Q: An arginine sits on the target's strands with a tyrosine and a methionine nearby. What protein is this, and what faces it?

A: It is a DUF4251 domain-containing protein from Mucilaginibacter, faced by a two-helix, 64-residue minibinder. All structures and binding effects here come from computation, not measurement.

Q: The target sequence is: MKHLLLTALLFCFASTGFAQTNLISYDDLSYLLHNNINKADTFFTAKGHTLVKKDEKKNLRNYSLKIPGGTYVNTNVRVDGRRMYVEMETNELAQYNMIYNSISQYLDKESATPDVQTFTVKDLGVIYVMVNDAVPYNPIRREYTIRIVANKGITAYN

The binder starts as: NMTKKEKEAKKEELYEELKELKKELTEVEARMKKNPDNDKIDKLEAKFLKKEIKEVKEELDELD

Backbone model:
């Protein structure tokens, strides 16, 4: 009995403990999208991402995280027309899975194409997911693009 | 039952939204021309923006 309980506890801890603290969860993105772009700098830097470009004319900010081992997460945040656009490009599988597993139920089959999956999230917006193919017998690291177009009116103005 | 003043305020809001949507569509279409080998998401976004533009125009027509 104690061994089964300890094993179950270790399994639960291991499942929650494999998420990297530097990665951006779906809940993190949802928080950002419901706030204003001014919170983006604090949010991404607290996660260890570096601001690499700020274009005030376009109201655009680019953040980058380089992960030991050669993976990366690049995030573009832009506000235009009272909506936020977030585009994440990454070759870190854990980053992709963290977001995809949270949105998979919202697949919009009417808008999807063979190359791009579209997800419609009622209280957030439209999410586009594209996965660059990997060659199965030649382990080329896959690249993932996740673009979020927020619903109008959910992003706070500054 | 909107007043004339309320209709005019709503129309101004919709014209500004239409202006921003057309700007966004122009930027997406420019990205597609600049990056023709990597435009798959942009094609879907452009289609979505065109739909939003159509909906704003229909809303404007209803206020006349």
């Amino acid at each position: 009995m104690k061994h089964l309980l300890l094993t179950a506890l270790l399994f639960c801890f291991a499942s929650t403990g494999f998420a990297q603290t530097n990665l951006i969860s779906y809940d993190d993105l949802s928080y950002l999208l419901h706030n204003n772009i001014n919170k983006a700098d604090t949010f991404f830097t607290a996660k260890g991402h570096t601001l690499v470009k700020k274009d005030e004319k376009k109201n655009l900010r680019n953040y980058s995280l380089k992960i030991p081992g050669g993976t990366y997460v690049n995030t573009n945040v832009r506000v235009d027309g009272r909506r936020m656009y977030v585009e994440m490009e990454t070759n870190e599988l854990a980053q992709y899975n963290m977001i995809y597993n949270s949105i998979s139920q919202y697949l919009d089959k009417e808008s999807a194409t063979p190359d791009v999956q579209t997800f419609t999230v009622k209280d957030l917006g439209v999410i586009y997911v594209m996965v660059n193919d990997a060659v199965p017998y030649n382990p080329i690291r896959r690249e993932y693009t996740i673009r979020i177009v927020a619903n109008k009116g959910i992003t706070a103005y500054n | 039952n909107m007043t004339k003043k309320e209709k005019e305020a709503k129309k101004e809001e919709l014209y500004e939204e239409l202006k921003e949507l057309k700007k966004e569509l122009t930027e997406v279409e420019a990205r597609m021309k600049k990056n023709p080998d990597n435009d798959k998401i942009d094609k879907l976004e452009a289609k979505f923006l065109k739909k939003e533009i159509k909906e704003v125009k229909e809303e404007l027509d209803e206020l006349d």

The first design makes the binder replacements E20F and I41Y. E20 grazes the target's D80 and G81, while I41 nestles against its V116, Y128, M130, T145 and R147. Which way does predicted binding move?

A: Sharply downward, with no reliable pose. A tyrosine may be too bulky for that enclosed spot, but E20F could also be responsible.

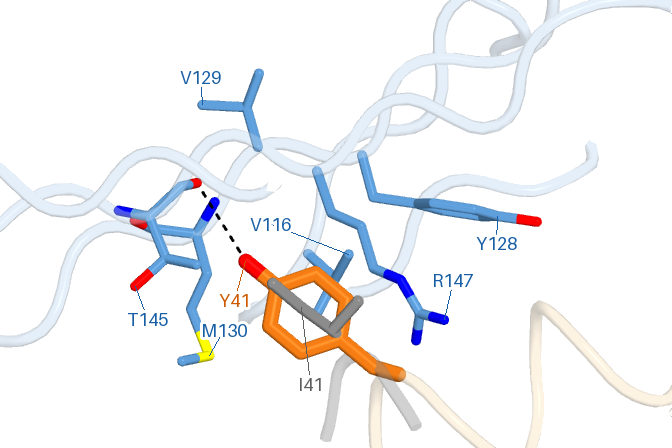
I41Y beside target V116, Y128, M130 and R147, with the old side chain gray, the new one orange and target residues blue. In every panel, a dashed line is a polar contact in that particular model; the discussion ignores those that don't recur across predictions.

Q: Is E20H, E24Y and E45D a predicted upgrade? E20 skims target D80, E24 hydrogen-bonds to target Y85 near the like-charged D80, and E45 forms a salt bridge with target R147.

A: No, a downgrade. H20 rests on D80 and G81, Y24 lies against R78, D80 and Y85 and hydrogen-bonds to R147, and D45 keeps the bridge. These contacts don't explain the loss.

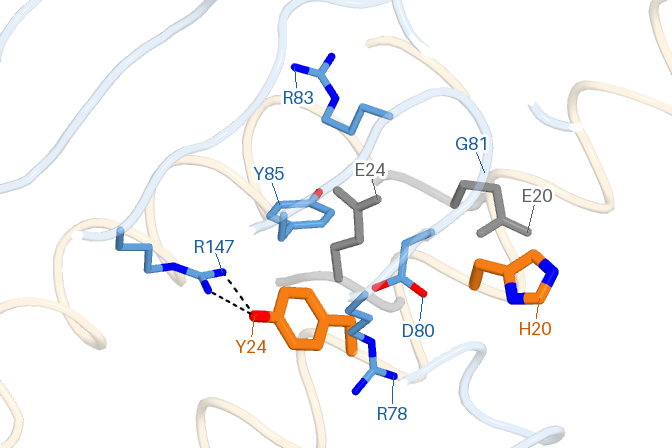
E24Y and E20H near target R78, D80, G81 and Y85.

Q: Do E20T, D42Q and E45V reduce predicted affinity? E20 lies beside target D80, and both D42 and E45 pair with target R147.

A: Yes, they reduce it. T20 touches D80, Q42 hydrogen-bonds to R147, and V45 meets the target's Y128. Giving up both salt bridges to the arginine may outweigh the added packing.

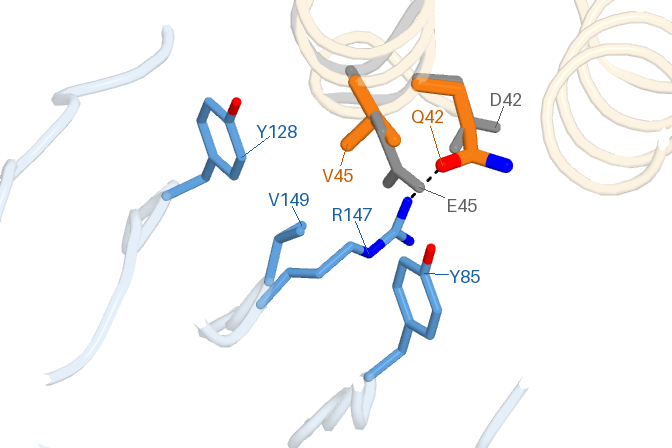
E45V and D42Q with target Y128 and R147.

Q: E24F replaces the partner of target Y85, and L44F a leucine lying on target T113, V116 and Y128. What is the predicted consequence?

A: Decline, and a steep one. No convincing complex forms. Either ring might crowd the interface.

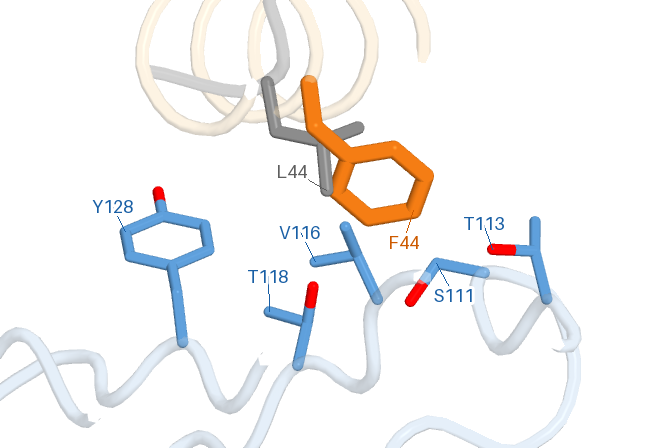
L44F beside target T113, V116 and Y128.

Q: E17S, I41M and E45D alter a salt bridge to target K152, the isoleucine against target Y128 and M130, and a bridge to target R147. Where does modelled binding go?

A: Far downward, without a trustworthy pose. Flexible methionine may fill the site less snugly than branched isoleucine, though its effect isn't isolated.

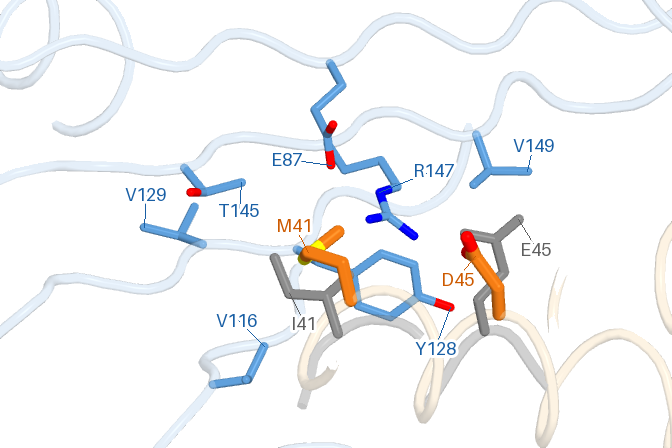
I41M and E45D, laid onto the earlier design's pose, near target V116, Y128 and R147.

Q: Is E17W with I41T a computed upgrade? Again, E17 pairs with target K152 and I41 sits against target V116, Y128 and M130.

A: No, a severe downgrade, with no dependable pose. Threonine keeps the branching but is smaller and polar, probably a poor match for those hydrophobic neighbours. Tryptophan may contribute too.

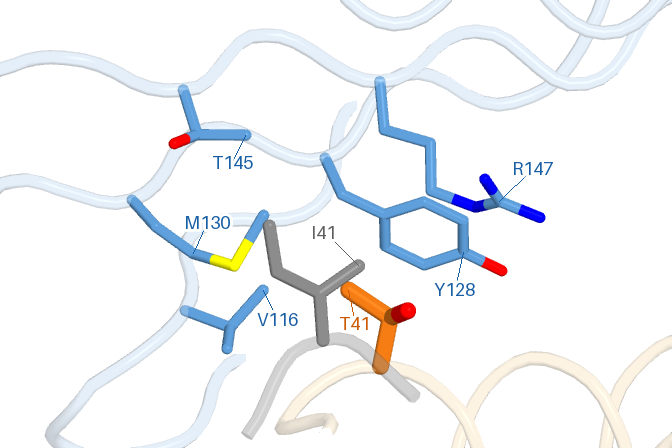
I41T among target V116, Y128, M130, T145 and R147.

Q: Do K40N, F48Q and E52D lower expected affinity? K40 bridges to target D115 and touches M130, F48 rests on target V126, and E52 bridges to target R83.

A: Yes, they lower it. N40 hydrogen-bonds to D115 and still touches M130, but Q48 only brushes Y128 and D52 scarcely reaches R83. Losing two salt bridges and an aromatic contact is the likely cost.

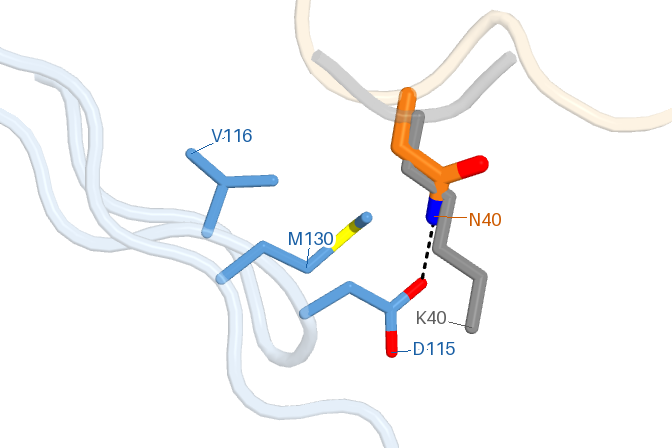
K40N with target D115, V116 and M130.

Q: Take E13L, E17F and E24H. E13 grazes target R82, E17 pairs with target K152, and E24 contacts target Y85 close to D80. A verdict on the predicted effect?

A: Improvement, so this becomes the current lead. The pose shifts: F17 covers the target's D80, G81 and R82 loop, H24 lies on R78 and Y85, and L13 just brushes Y157. Packing the loop and removing an acid near D80 plausibly help, though the credit can't be divided.

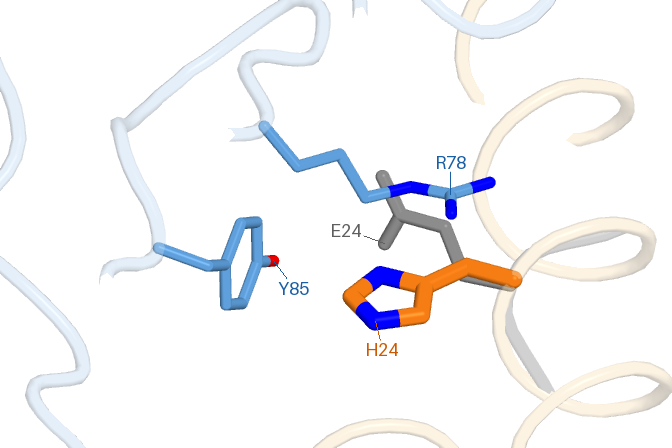
E24H with target R78 and Y85, the old binder laid onto the new pose.

Q: In this lead, binder R31, E45 and E59 form salt bridges with target E87, R147 and R82 respectively. Which way do R31K, E45S and E59A send predicted binding?

A: Steeply downward, and no pose is credible. Serine and alanine can't keep their bridges, and lysine may not reproduce arginine's, so the losses may add up.

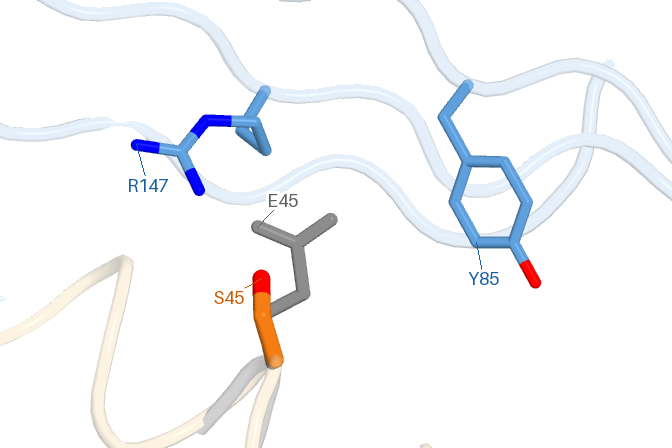
E45S, laid onto the earlier design's pose, near target Y85 and R147.

Q: Is N38K with K47R a modelled upgrade? N38 lightly touches target M130 and N132, and K47 has no lasting contact.

A: No, more of a sidegrade, and the lead stays. K38 bridges to target E89 and lies on M130, while R47 finds no partner. Binder K40 loses its M130 contact, perhaps offsetting the gain.

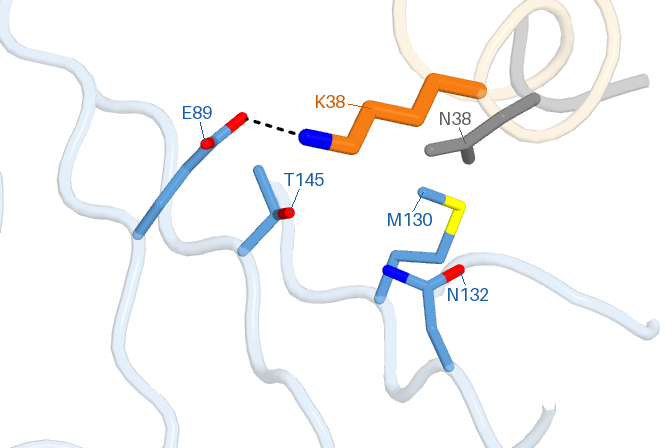
N38K near target E89, M130 and N132.

Q: Does N38K with I41Y reduce predicted affinity? N38 skims target M130 and N132, and I41 fits against target V116, Y128, M130, T145 and R147.

A: Yes, greatly. Y41 keeps Y128, M130 and R147 but loses V116 and T145, and K38 has no stable partner. Since N38K was tolerated alongside K47R, the oversized ring is the likelier cause.

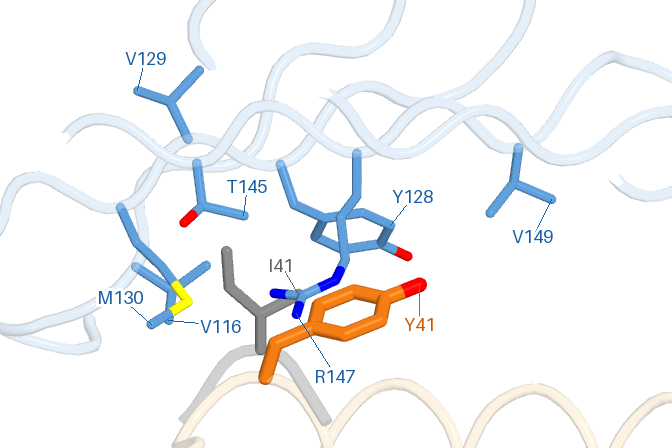
I41Y among target V116, Y128, M130, T145 and R147.

Q: E16L changes a residue with no regular contact, and E45M one bridged to target R147. What is the computed consequence?

A: None, so neither is kept. L16 stays unengaged, while M45 spreads over the target's Y85, Y128, R147 and V149. Hydrophobic packing seems able to stand in for that salt bridge.

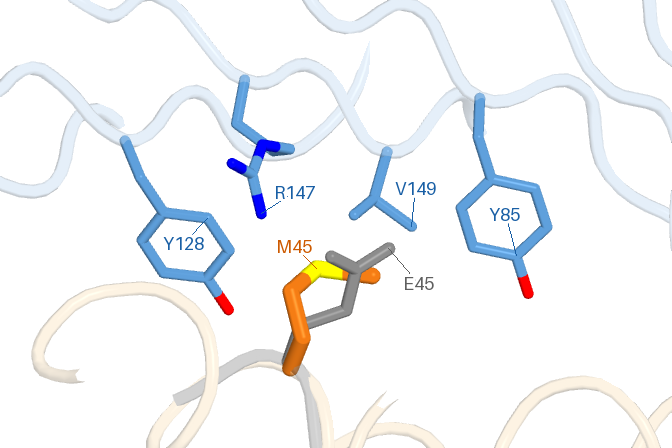
E45M against target Y85, Y128, R147 and V149.

Q: K40 rests on target D115 and M130, and E45 pairs with target R147. How do K40S and E45N move expected binding?

A: Far downward. S40 hydrogen-bonds to D115 and N45 to R147, but the pose shifts and binder F17 leaves G81 and R82. Short polar side chains apparently replace neither the charge nor the packing.

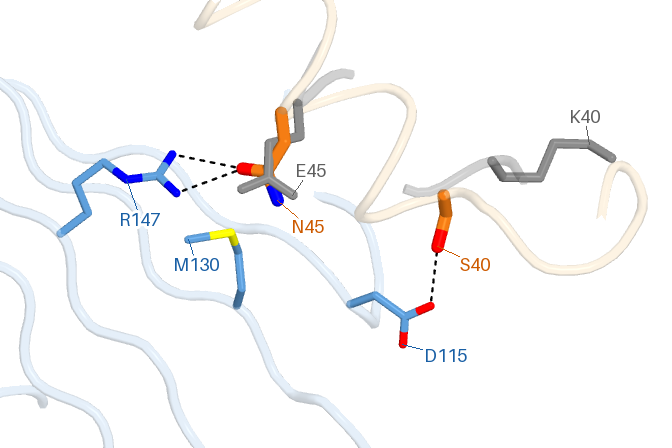
K40S and E45N with target D115, M130 and R147, the old binder laid onto the new pose.

Q: Is L14E, E20G and D42S a predicted upgrade? L14 brushes target R82, E20 rests on target D80 and hydrogen-bonds to Y157 and the G81 backbone, and D42 bridges to target R147.

A: No, a major downgrade, with no reliable placement. Glycine removes the side chain behind those contacts and may loosen the helix, while serine gives up the bridge.

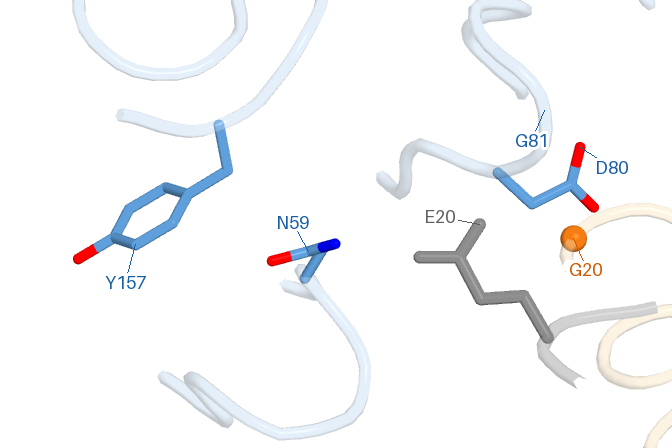
E20G near target D80, G81 and Y157.

Q: Do F17V and K47R reduce modelled affinity? F17 covers target D80, G81 and R82, and K47 lacks a steady partner.

A: No, they raise it, and this is now the current lead. V17 touches the same three residues, and R47 remains free. Binder L21 reaches D80 and binder E16 pairs with target K57, although E20 loses its bond to G81. The smaller valine may let the helix settle against the loop.

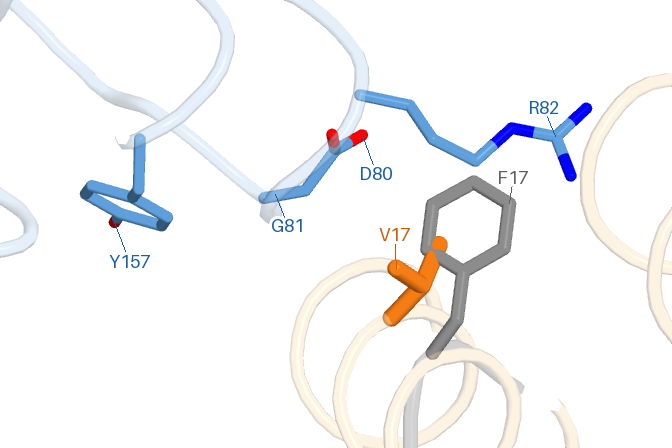
F17V beside target D80, G81 and R82.

Q: N38 now hydrogen-bonds to target N132, and E45 bridges to target R147 near the like-charged E87. Give a verdict on the predicted effect of N38K with E45L.

A: Improvement, and both are kept. K38 bridges to target E89 and E143 and rests on M130, L45 lies against R147, and binder I41 adds target V129. Leucine probably relieves repulsion from E87 while D42 still pairs with R147, but neither replacement is tested alone.

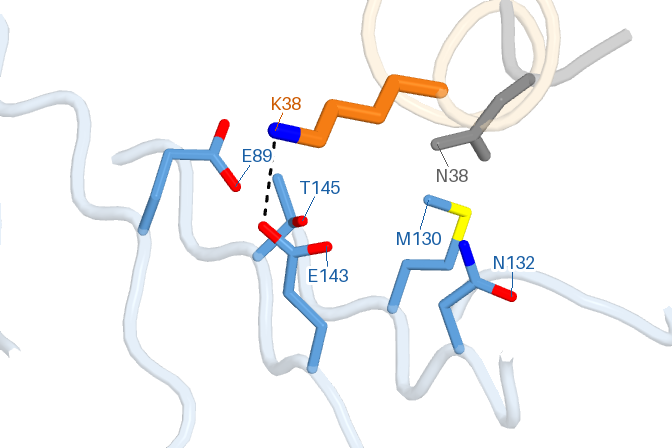
N38K with target E89, M130 and E143.

Q: Which design is best overall?

A: That last one, carrying E13L, E17V, E24H, N38K, E45L and K47R. It is predicted to bind far better than the start, with a confidently modelled interface.

Its sequence is: NMTKKEKEAKKELLYEVLKELKKHLTEVEARMKKNPDKDKIDKLLARFLKKEIKEVKEELDELD

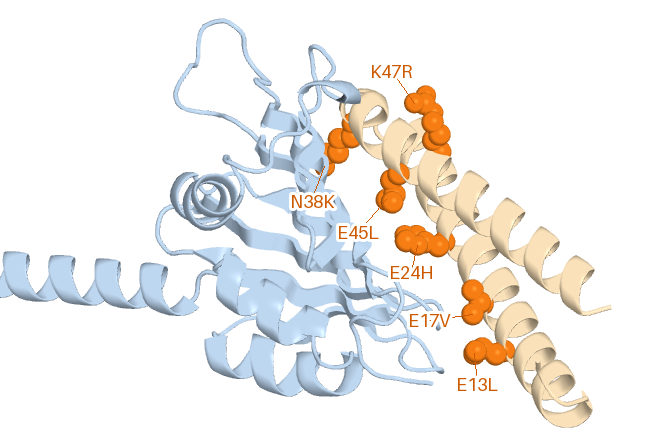
The final complex, target pale blue and binder pale orange, with side chains that differ from the start as orange spheres.

Q: What does this target want from a binder?

A: The predictions favor a hydrophobic centre on the second helix: I41 against target V116, Y128, M130, T145 and R147, with L44 beside it. Position 45 accepts leucine or methionine, with D42 supplying the charge for R147. On the first helix, they favor valine at 17 against the target's D80 to R82 loop, and histidine at 24 against R78 and Y85.

Around that centre they favor complementary charges: binder R31, K38 and K40 for target E87, E89 and D115, and binder E52 and E59 for target R83 and R82.

They disfavor tyrosine, methionine or threonine at 41, short side chains at 45, and giving up several salt bridges at once. Every design combines replacements, so these preferences for single positions remain inferences.